The target is an Hpt domain-containing protein from Pseudodesulfovibrio indicus.

Target sequence: MPRIPVTVDPELEPIMARYLDLRRQELIALKAALDKEDYDSVIEFGHTLKGNGSSYGFPRLSELGRELEGAGAARDRDAAIELAGEVGYFLDNVDITFG

Starting nanobody, numbered sequentially along the chain: QVQLQESGGGLVQAGGSLRLSCAASGSIVEEPFTGWYRQAPGKQRELVAHSDRWVTVFYADSVKGRFTISRDNAKNTVYLQMNSLKPEDTAVYYCNAKYDFFHSNRAYYWGQGTQVTVSS

In silico complex, binder last:
């Protein structure tokens, strides 16, 4: 049962599925990067998510991106793993209404 | 304020090519979300191609491999290269630009449309 209701601009409806699918693919790559302690990739993921989340109506994703960028810069693996989990939780539980 | 002007439509035989242009003018402060839409007689308007920096490109299945969207930022112009045209591609083509998407004063612009007619 979805637990995160979000209202998004209807003009985004045709491309929303593509946007979310790309974020899920990027999350898989992020988890692999964390296994390898590749913090440059963690910083890049965080920076990109910070920039695009609000553009698509998801300020929570932008907040998580900012925090991931910071965790990557600090090389804080435990924080980055927790934040990656929160991104996954959001992507799995967001319930979008176009309106 | 932004104005969009399409050009490049016309009559072409099946298998031919056309390049549509969508020139933006006015107070342009950022790279927009841009798209090409089409509407055939008796049908609803459909998205054909979309580009922004977060979703690199998207193409409708019916045009994938034949159409290419591109952008010249210096000219604030978006193009749609249409190759291997089919009679089913006959439609009025519209460009769309979405600016200032993060703000409450979102600005969405549509061009007037350009007719593409593909004869068999």
């Amino acid at each position: 049962m979805p637990r995160i209701p979000v209202t998004v601009d209807p003009e985004l409806e045709p491309i929303m599925a593509r946007y979310l699918d790309l974020r899920r693919q990027e999350l898989i790559a992020l988890k692999a990067a964390l296994d390898k302690e590749d913090y440059d990739s963690v910083i890049e993921f965080g920076h990109t998510l910070k920039g695009n989340g609000s553009s698509y109506g998801f300020p929570r994703l932008s907040e998580l991106g900012r925090e991931l960028e910071g965790a990557g810069a600090a090389r804080d693996r435990d924080a980055a793993i927790e934040l990656a989990g929160e991104v996954g939780y959001f992507l799995d539980n967001v319930d979008i209404t176009f309106g | 304020q932004v104005q969009l002007q399409e050009s490049g439509g016309g009559l072409v035989q099946a298998g031919g090519s056309l390049r549509l242009s969508c020139a933006a003018s006015g107070s342009i402060v950022e790279e927009p979300f841009t798209g090409w839409y089409r509407q055939a007689p008796g049908k609803q308007r459909e998205l054909v191609a979309h580009s922004d920096r977060w979703v690199t490109v998207f193409y409708a299945d019916s045009v994938k491999g034949r159409f290419t969207i591109s952008r010249d930022n210096a000219k604030n112009t978006v193009y749609l290269q249409m190759n291997s045209l089919k009679p089913e591609d006959t439609a009025v083509y519209y460009c769309n630009a979405k600016y200032d998407f993060f703000h409450s004063n979102r600005a969405y612009y549509w061009g007037q449309g350009t007719q593409v007619t593909v004869s068999s």

All structures and binding effects described here are computed, not measured.

The first variant is p.Trp54Glu, in the binder's CDR2, where the tryptophan lies against target Thr48, Gly51, Asn52 and Tyr56. Swapping in glutamate is predicted to leave the nanobody a weaker binder, and the starting sequence remains the working design. The variant has no reliable modelled pose. Glycine leaves room on a helix for a flat ring, and a flexible, charged side chain probably covers that surface poorly.

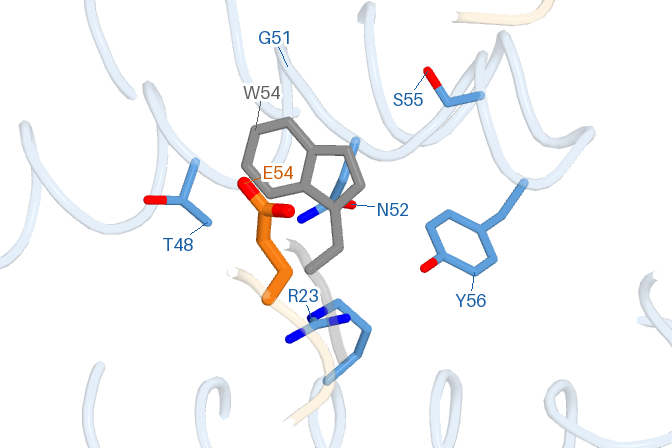
Binder p.Trp54Glu near target Thr48, Gly51, Asn52 and Tyr56, with the old side chain gray, the new one orange and target residues blue. Each close-up shows one of several predicted models, with close polar atoms joined by dashes; the text goes by what most predictions agree on, which may be fewer bonds.

Next is p.Thr56Phe, at a CDR2 threonine that makes no consistent contact with the target. This substitution is expected to raise affinity, and it joins the working design. The new ring nestles against target Ile15, Arg18, Tyr19, Leu22 and Tyr56, probably burying a hydrophobic patch that threonine is too short to reach. Binder His50 also gains a hydrogen bond to target Tyr56, and binder Trp54 trades that tyrosine for Ser55, while binder Val55 and Lys98 lose contacts.

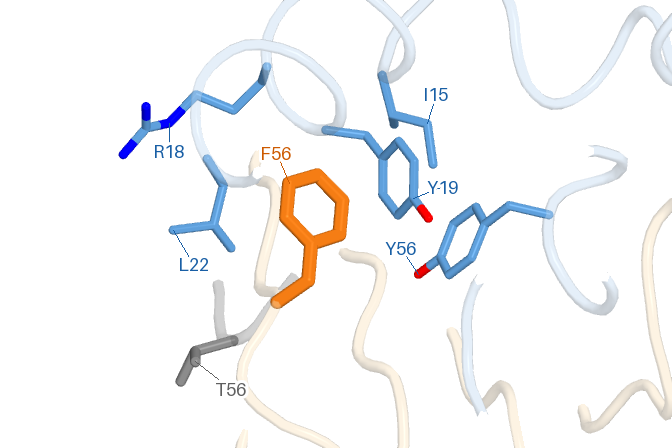
Binder p.Thr56Phe with target Ile15, Arg18, Tyr19, Leu22 and Tyr56.

The following variant pairs p.Trp54Asp with p.Phe101Leu. Binder Trp54 covers target Thr48, Gly51, Asn52 and Ser55, while Phe101 in CDR3 now has no lasting contact. Incorporating both is predicted to reduce affinity sharply, so neither is kept. No dependable pose emerges. Losing the large ring is the likelier cause, given the glutamate result, although the leucine may contribute.

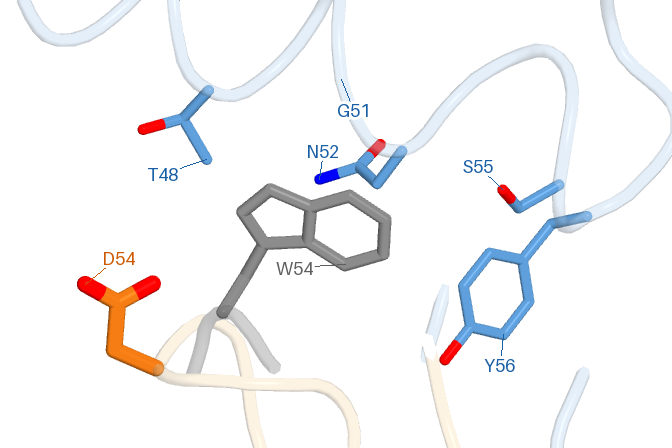
Binder p.Trp54Asp with target Thr48, Gly51, Asn52, Ser55 and Tyr56.

Two CDR2 substitutions come together in p.Asp52Val and p.Phe56Tyr. Binder Asp52 hydrogen-bonds to target Tyr56, and binder Phe56 occupies the patch around Ile15 and Leu22. Engineered into the working design, the pair greatly loosens predicted binding and is dropped. The model cannot place this variant with confidence. Valine cannot form the side-chain hydrogen bond, and tyrosine brings a hydroxyl to a largely nonpolar site, so either could be responsible.

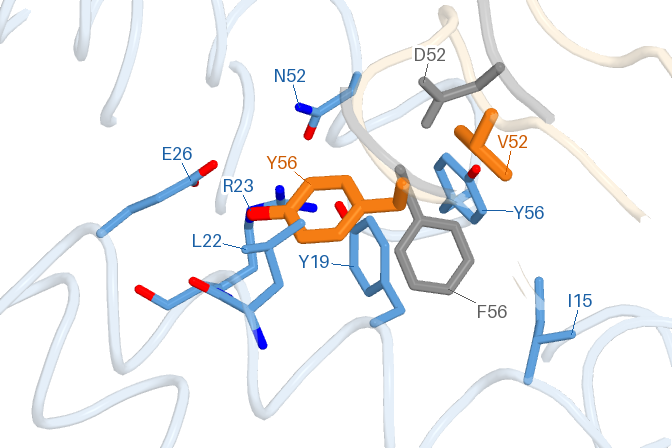
Binder p.Asp52Val and p.Phe56Tyr, overlaid on the earlier design's pose, near target Ile15, Tyr19, Leu22, Asn52 and Tyr56.

Another variant combines p.Phe56Ser, at the same patch-filling ring, with p.Asp100Glu, at a CDR3 aspartate touching target Ser55. Carrying both, the binder is expected to attach less firmly, and the working design stands. The pose becomes uncertain. Serine, small and polar like the original threonine, would presumably leave the patch uncovered, though its effect is not separated from the glutamate's.

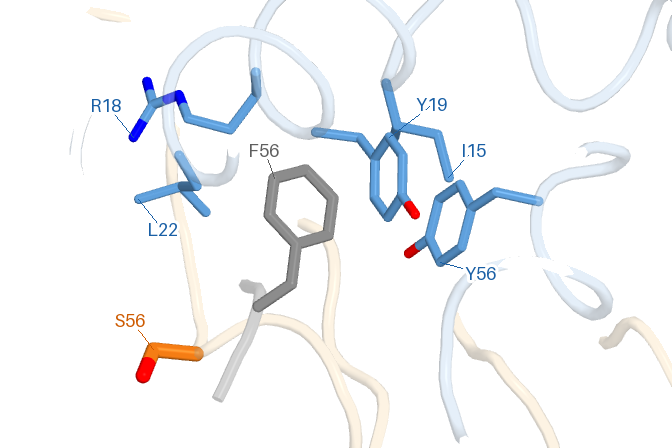
Binder p.Phe56Ser with target Ile15, Arg18, Tyr19, Leu22 and Tyr56.

In CDR3, p.Asp100Arg is tried with p.Tyr108Ser, replacing residues that rest on target Ser55 and Glu11, respectively. Swapping in the pair is predicted to give about as good a binder, and it is not adopted. Arg100 still meets target Ser55, Ser108 only grazes Glu11, and binder Lys98 gains a salt bridge to Glu11. That bridge may offset the lost ring, and position 100 appears to tolerate a reversal of charge.

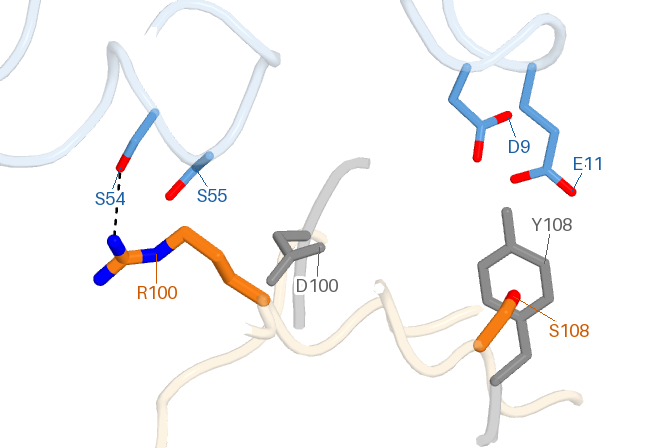
Binder p.Asp100Arg and p.Tyr108Ser with target Asp9, Glu11, Ser54 and Ser55.

With p.Trp54His, the CDR2 ring over target Thr48, Gly51, Asn52 and Ser55 changes alone. The substitution is expected to lower affinity, so tryptophan stays. Again there is no trustworthy pose. Histidine is aromatic but smaller and more polar, which suggests that this surface needs the breadth of tryptophan and that the earlier losses here reflect more than negative charge.

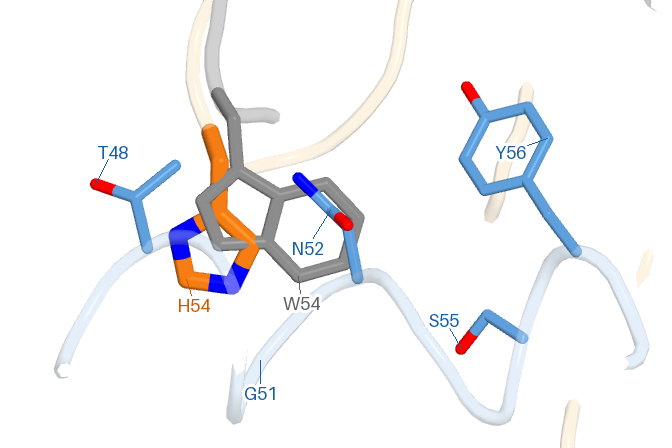
Binder p.Trp54His with target Thr48, Gly51, Asn52, Ser55 and Tyr56.

In CDR1, p.Phe33Leu replaces a ring that sits against target Ser55 and Tyr56. Incorporating it is predicted to boost affinity, and it is carried forward. Leucine keeps both partners, and Trp110 in the binder's framework now reaches target Glu11. A smaller hydrophobic side chain may let the surfaces settle closer together, although the local contacts alone do not explain the gain.

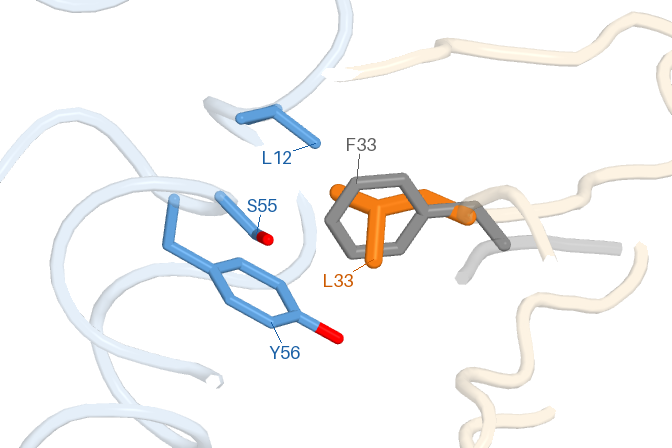
Binder p.Phe33Leu with target Leu12, Ser55 and Tyr56.

The next variant carries p.Asp100Leu and p.His103Tyr, both in CDR3. Binder Asp100 now hydrogen-bonds to target Ser54, while His103 has no regular partner. Engineered into the working design, they roughly preserve predicted binding and are set aside. Leu100 leans on target Ser55, and Tyr103 finds no steady contact. Binder Lys98 touches target Glu11 but loses a hydrogen bond to the Ser55 backbone, and binder Trp110 leaves Glu11. The Asp100 hydrogen bond thus seems dispensable.

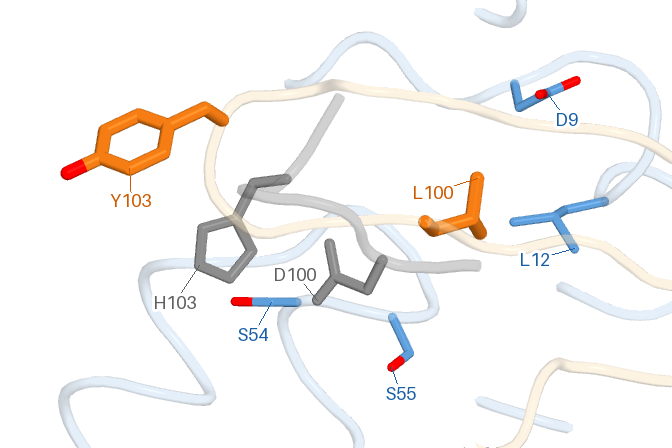
Binder p.Asp100Leu and p.His103Tyr with target Asp9, Leu12, Ser54 and Ser55.

On its own, p.Asp52Phe replaces the CDR2 aspartate that touches and hydrogen-bonds to target Tyr56. Carrying it, the binder is predicted to attach far less firmly, and aspartate is retained. No convincing pose is found. Phenylalanine cannot accept the hydrogen bond and may also crowd the site. The lost bond would fit the earlier valine variant too.

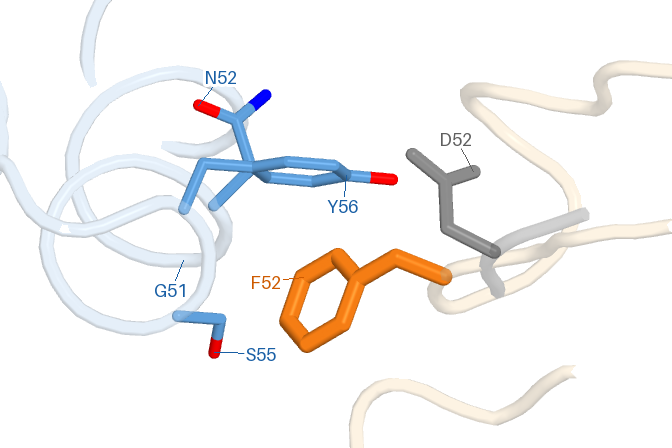
Binder p.Asp52Phe with target Gly51, Asn52, Ser55 and Tyr56.

Farther along CDR2, p.Phe58Leu changes a residue lying against target Ile15 and Arg18. Swapping in leucine is expected to leave an about equally good binder, so the working design keeps phenylalanine. Leucine holds the same partners, although a salt bridge from binder Arg45 to target Glu11 disappears. In this background, nonpolar bulk seems sufficient without an aromatic ring.

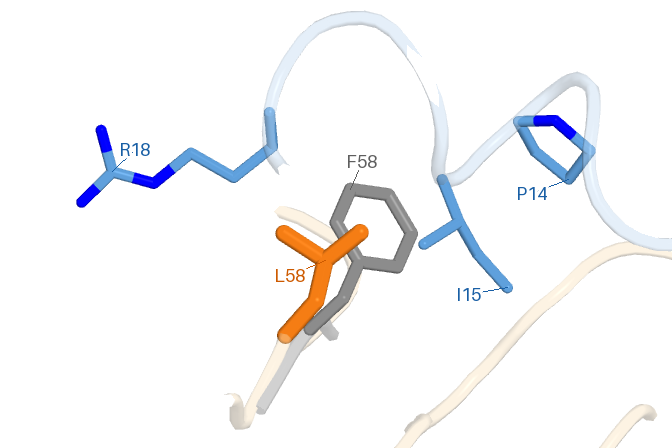
Binder p.Phe58Leu with target Pro14, Ile15 and Arg18.

The pair p.Pro32Leu and p.His103Gly alters residues in CDR1 and CDR3 that have no persistent target contact. Together they are expected to raise affinity, and both enter the working design. Leu32 reaches target Ser55, while Gly103 makes no steady contact. Binder Leu33 adds target Leu12, and binder Arg106 hydrogen-bonds to target Ser54, though the Arg45 salt bridge is lost. Added packing from leucine or greater loop freedom from glycine could explain the gain, and neither is tested alone.

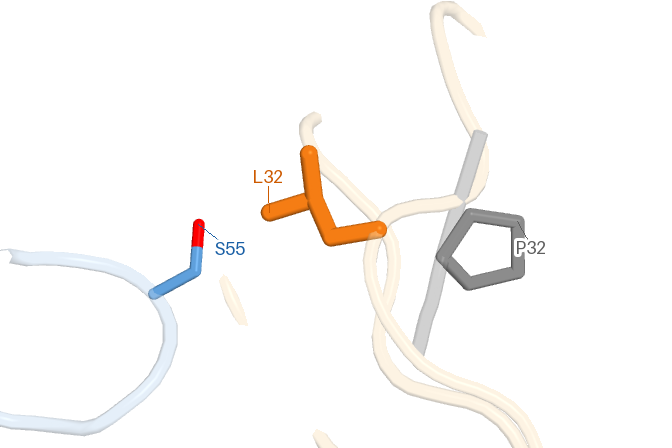
Binder p.Pro32Leu with target Ser55.

Now p.Phe58Leu returns with p.Tyr108Arg. Binder Phe58 contacts target Ile15 and Arg18, and Tyr108 in CDR3 spans Asp9, Glu11 and Leu12. Incorporating the pair is predicted to reduce affinity greatly, and it is discarded. Leu58 keeps its partners, while Arg108 touches target Glu11 and forms a salt bridge with Asp9. However, binder Lys98 loses its own bridge to Asp9, and both position 108 and Leu33 lose target Leu12. Arginine may merely displace an existing charge pair at the cost of packing, though the leucine could share the blame.

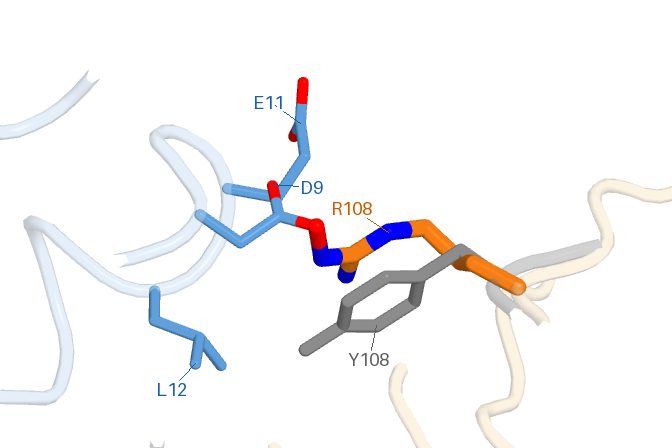
Binder p.Tyr108Arg with target Asp9, Glu11 and Leu12.

Another variant joins p.Val29Leu, at a CDR1 valine with no stable target contact, to p.Phe58Leu, at the ring beside target Ile15 and Arg18. Engineered into the working design, they loosen modelled binding severely and are not kept. The pose is unreliable, and the contacts offer no explanation. Val29 may support the loop's shape, or Phe58 may matter more since the changes at positions 32 and 103.

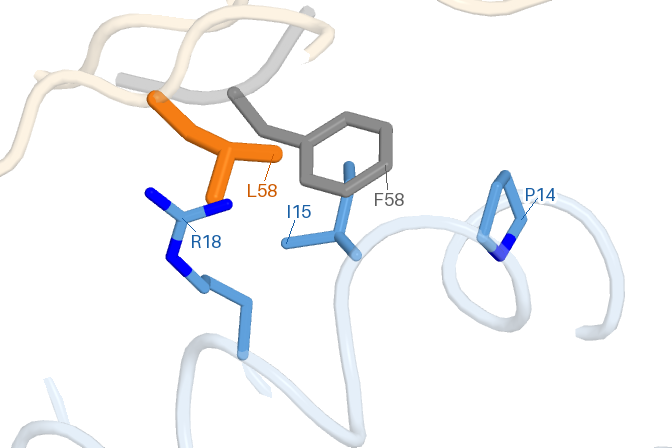
Binder p.Phe58Leu, from the variant with p.Val29Leu, beside target Pro14, Ile15 and Arg18.

Next, p.Phe58Leu is combined with p.Lys98Leu. Binder Phe58 rests on target Ile15 and Arg18, while Lys98 in CDR3 forms a salt bridge with Asp9 and a hydrogen bond to the Ser55 backbone. Carrying both, the binder is expected to attach much less firmly, so the working design is unchanged. Leu58 retains its contacts, but Leu98 only brushes target Ser55, and binder Trp54 loses target Thr48. Leucine can replace neither of lysine's polar interactions, which probably accounts for part of the drop.

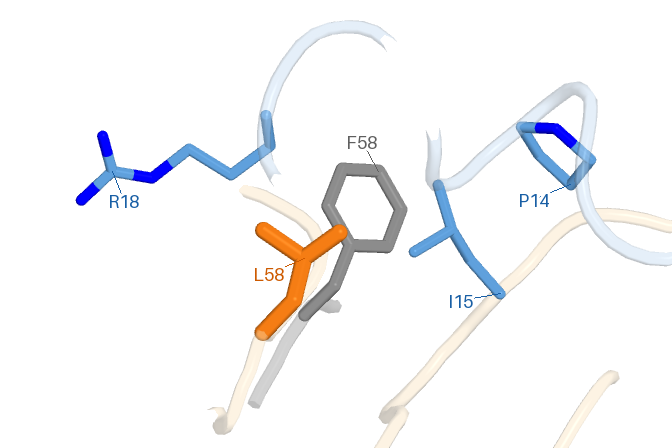
Binder p.Phe58Leu, from the variant with p.Lys98Leu, beside target Pro14, Ile15 and Arg18.

A related variant pairs p.Lys98Leu with p.Phe102Pro, replacing the lysine that links target Asp9 and Ser55 and a CDR3 phenylalanine with no consistent contact. Swapping in both is predicted to leave a weaker binder, and neither is adopted. Leu98 again scarcely meets target Ser55, binder Trp54 again loses Thr48, and Pro102 has no steady partner. Binder Arg106 gains a hydrogen bond to the target's Ser54 backbone. The shared losses point toward the lysine, although it is never changed alone.

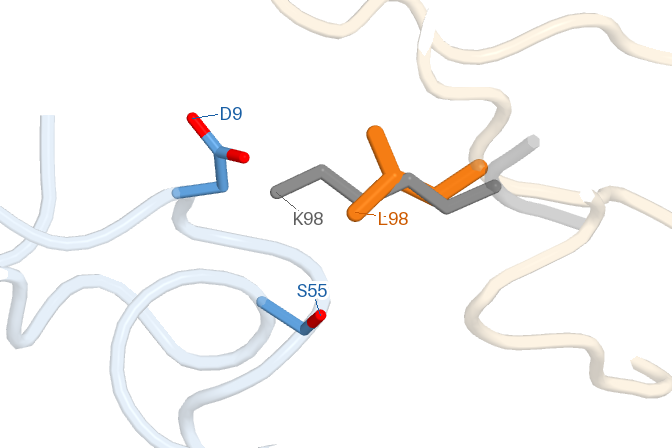
Binder p.Lys98Leu with target Asp9 and Ser55.

In CDR2, p.Asp52Tyr replaces the aspartate hydrogen-bonded to target Tyr56. This substitution is expected to lower affinity steeply, and it is left out. The model gives no credible pose. Tyrosine can form hydrogen bonds, but its hydroxyl sits at the far end of a bulky ring. Together with the valine and phenylalanine variants, this suggests that the site needs a short polar side chain.

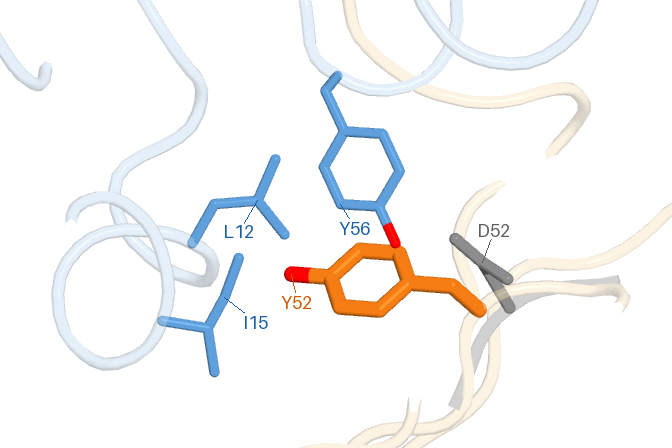
Binder p.Asp52Tyr, overlaid on the earlier design's pose, near target Leu12, Ile15 and Tyr56.

The best design overall carries p.Pro32Leu, p.Phe33Leu, p.Thr56Phe and p.His103Gly. It is predicted to bind far better than the starting nanobody, with moderate confidence in its modelled interface.

Final sequence: QVQLQESGGGLVQAGGSLRLSCAASGSIVEELLTGWYRQAPGKQRELVAHSDRWVFVFYADSVKGRFTISRDNAKNTVYLQMNSLKPEDTAVYYCNAKYDFFGSNRAYYWGQGTQVTVSS

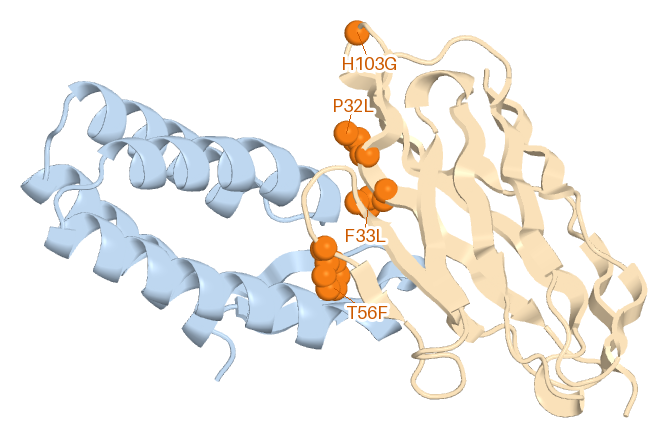
The whole final complex, with the target pale blue, the binder pale orange and side chains that differ from the start shown as orange spheres.

Against this target, the predictions favor an interface built around CDR2. Binder position 56 suits phenylalanine, covering the patch formed by target Ile15, Arg18, Tyr19, Leu22 and Tyr56. Position 54 suits a broad tryptophan ring over target Gly51 and its neighbors, and position 52 a short hydrogen-bond acceptor, aspartate, which joins binder His50 in engaging target Tyr56.

Around that core, the models favor leucine at binder position 33, beside target Leu12, Ser55 and Tyr56, and Leu32 with Gly103 as a pair. With less certainty, they favor binder Lys98 linking target Asp9 to the Ser55 backbone, and Tyr108 covering target Asp9, Glu11 and Leu12. Binder position 100 appears permissive. Phenylalanine is the safer choice at 58, since leucine is neutral alone in an earlier background but accompanies large predicted losses in every later pairing.

The predictions argue against smaller or acidic side chains at binder position 54, bulky or nonpolar ones at 52, small polar ones at 56, and removing the charge at 98. They also caution against adding a salt bridge that displaces an existing one and gives up hydrophobic packing.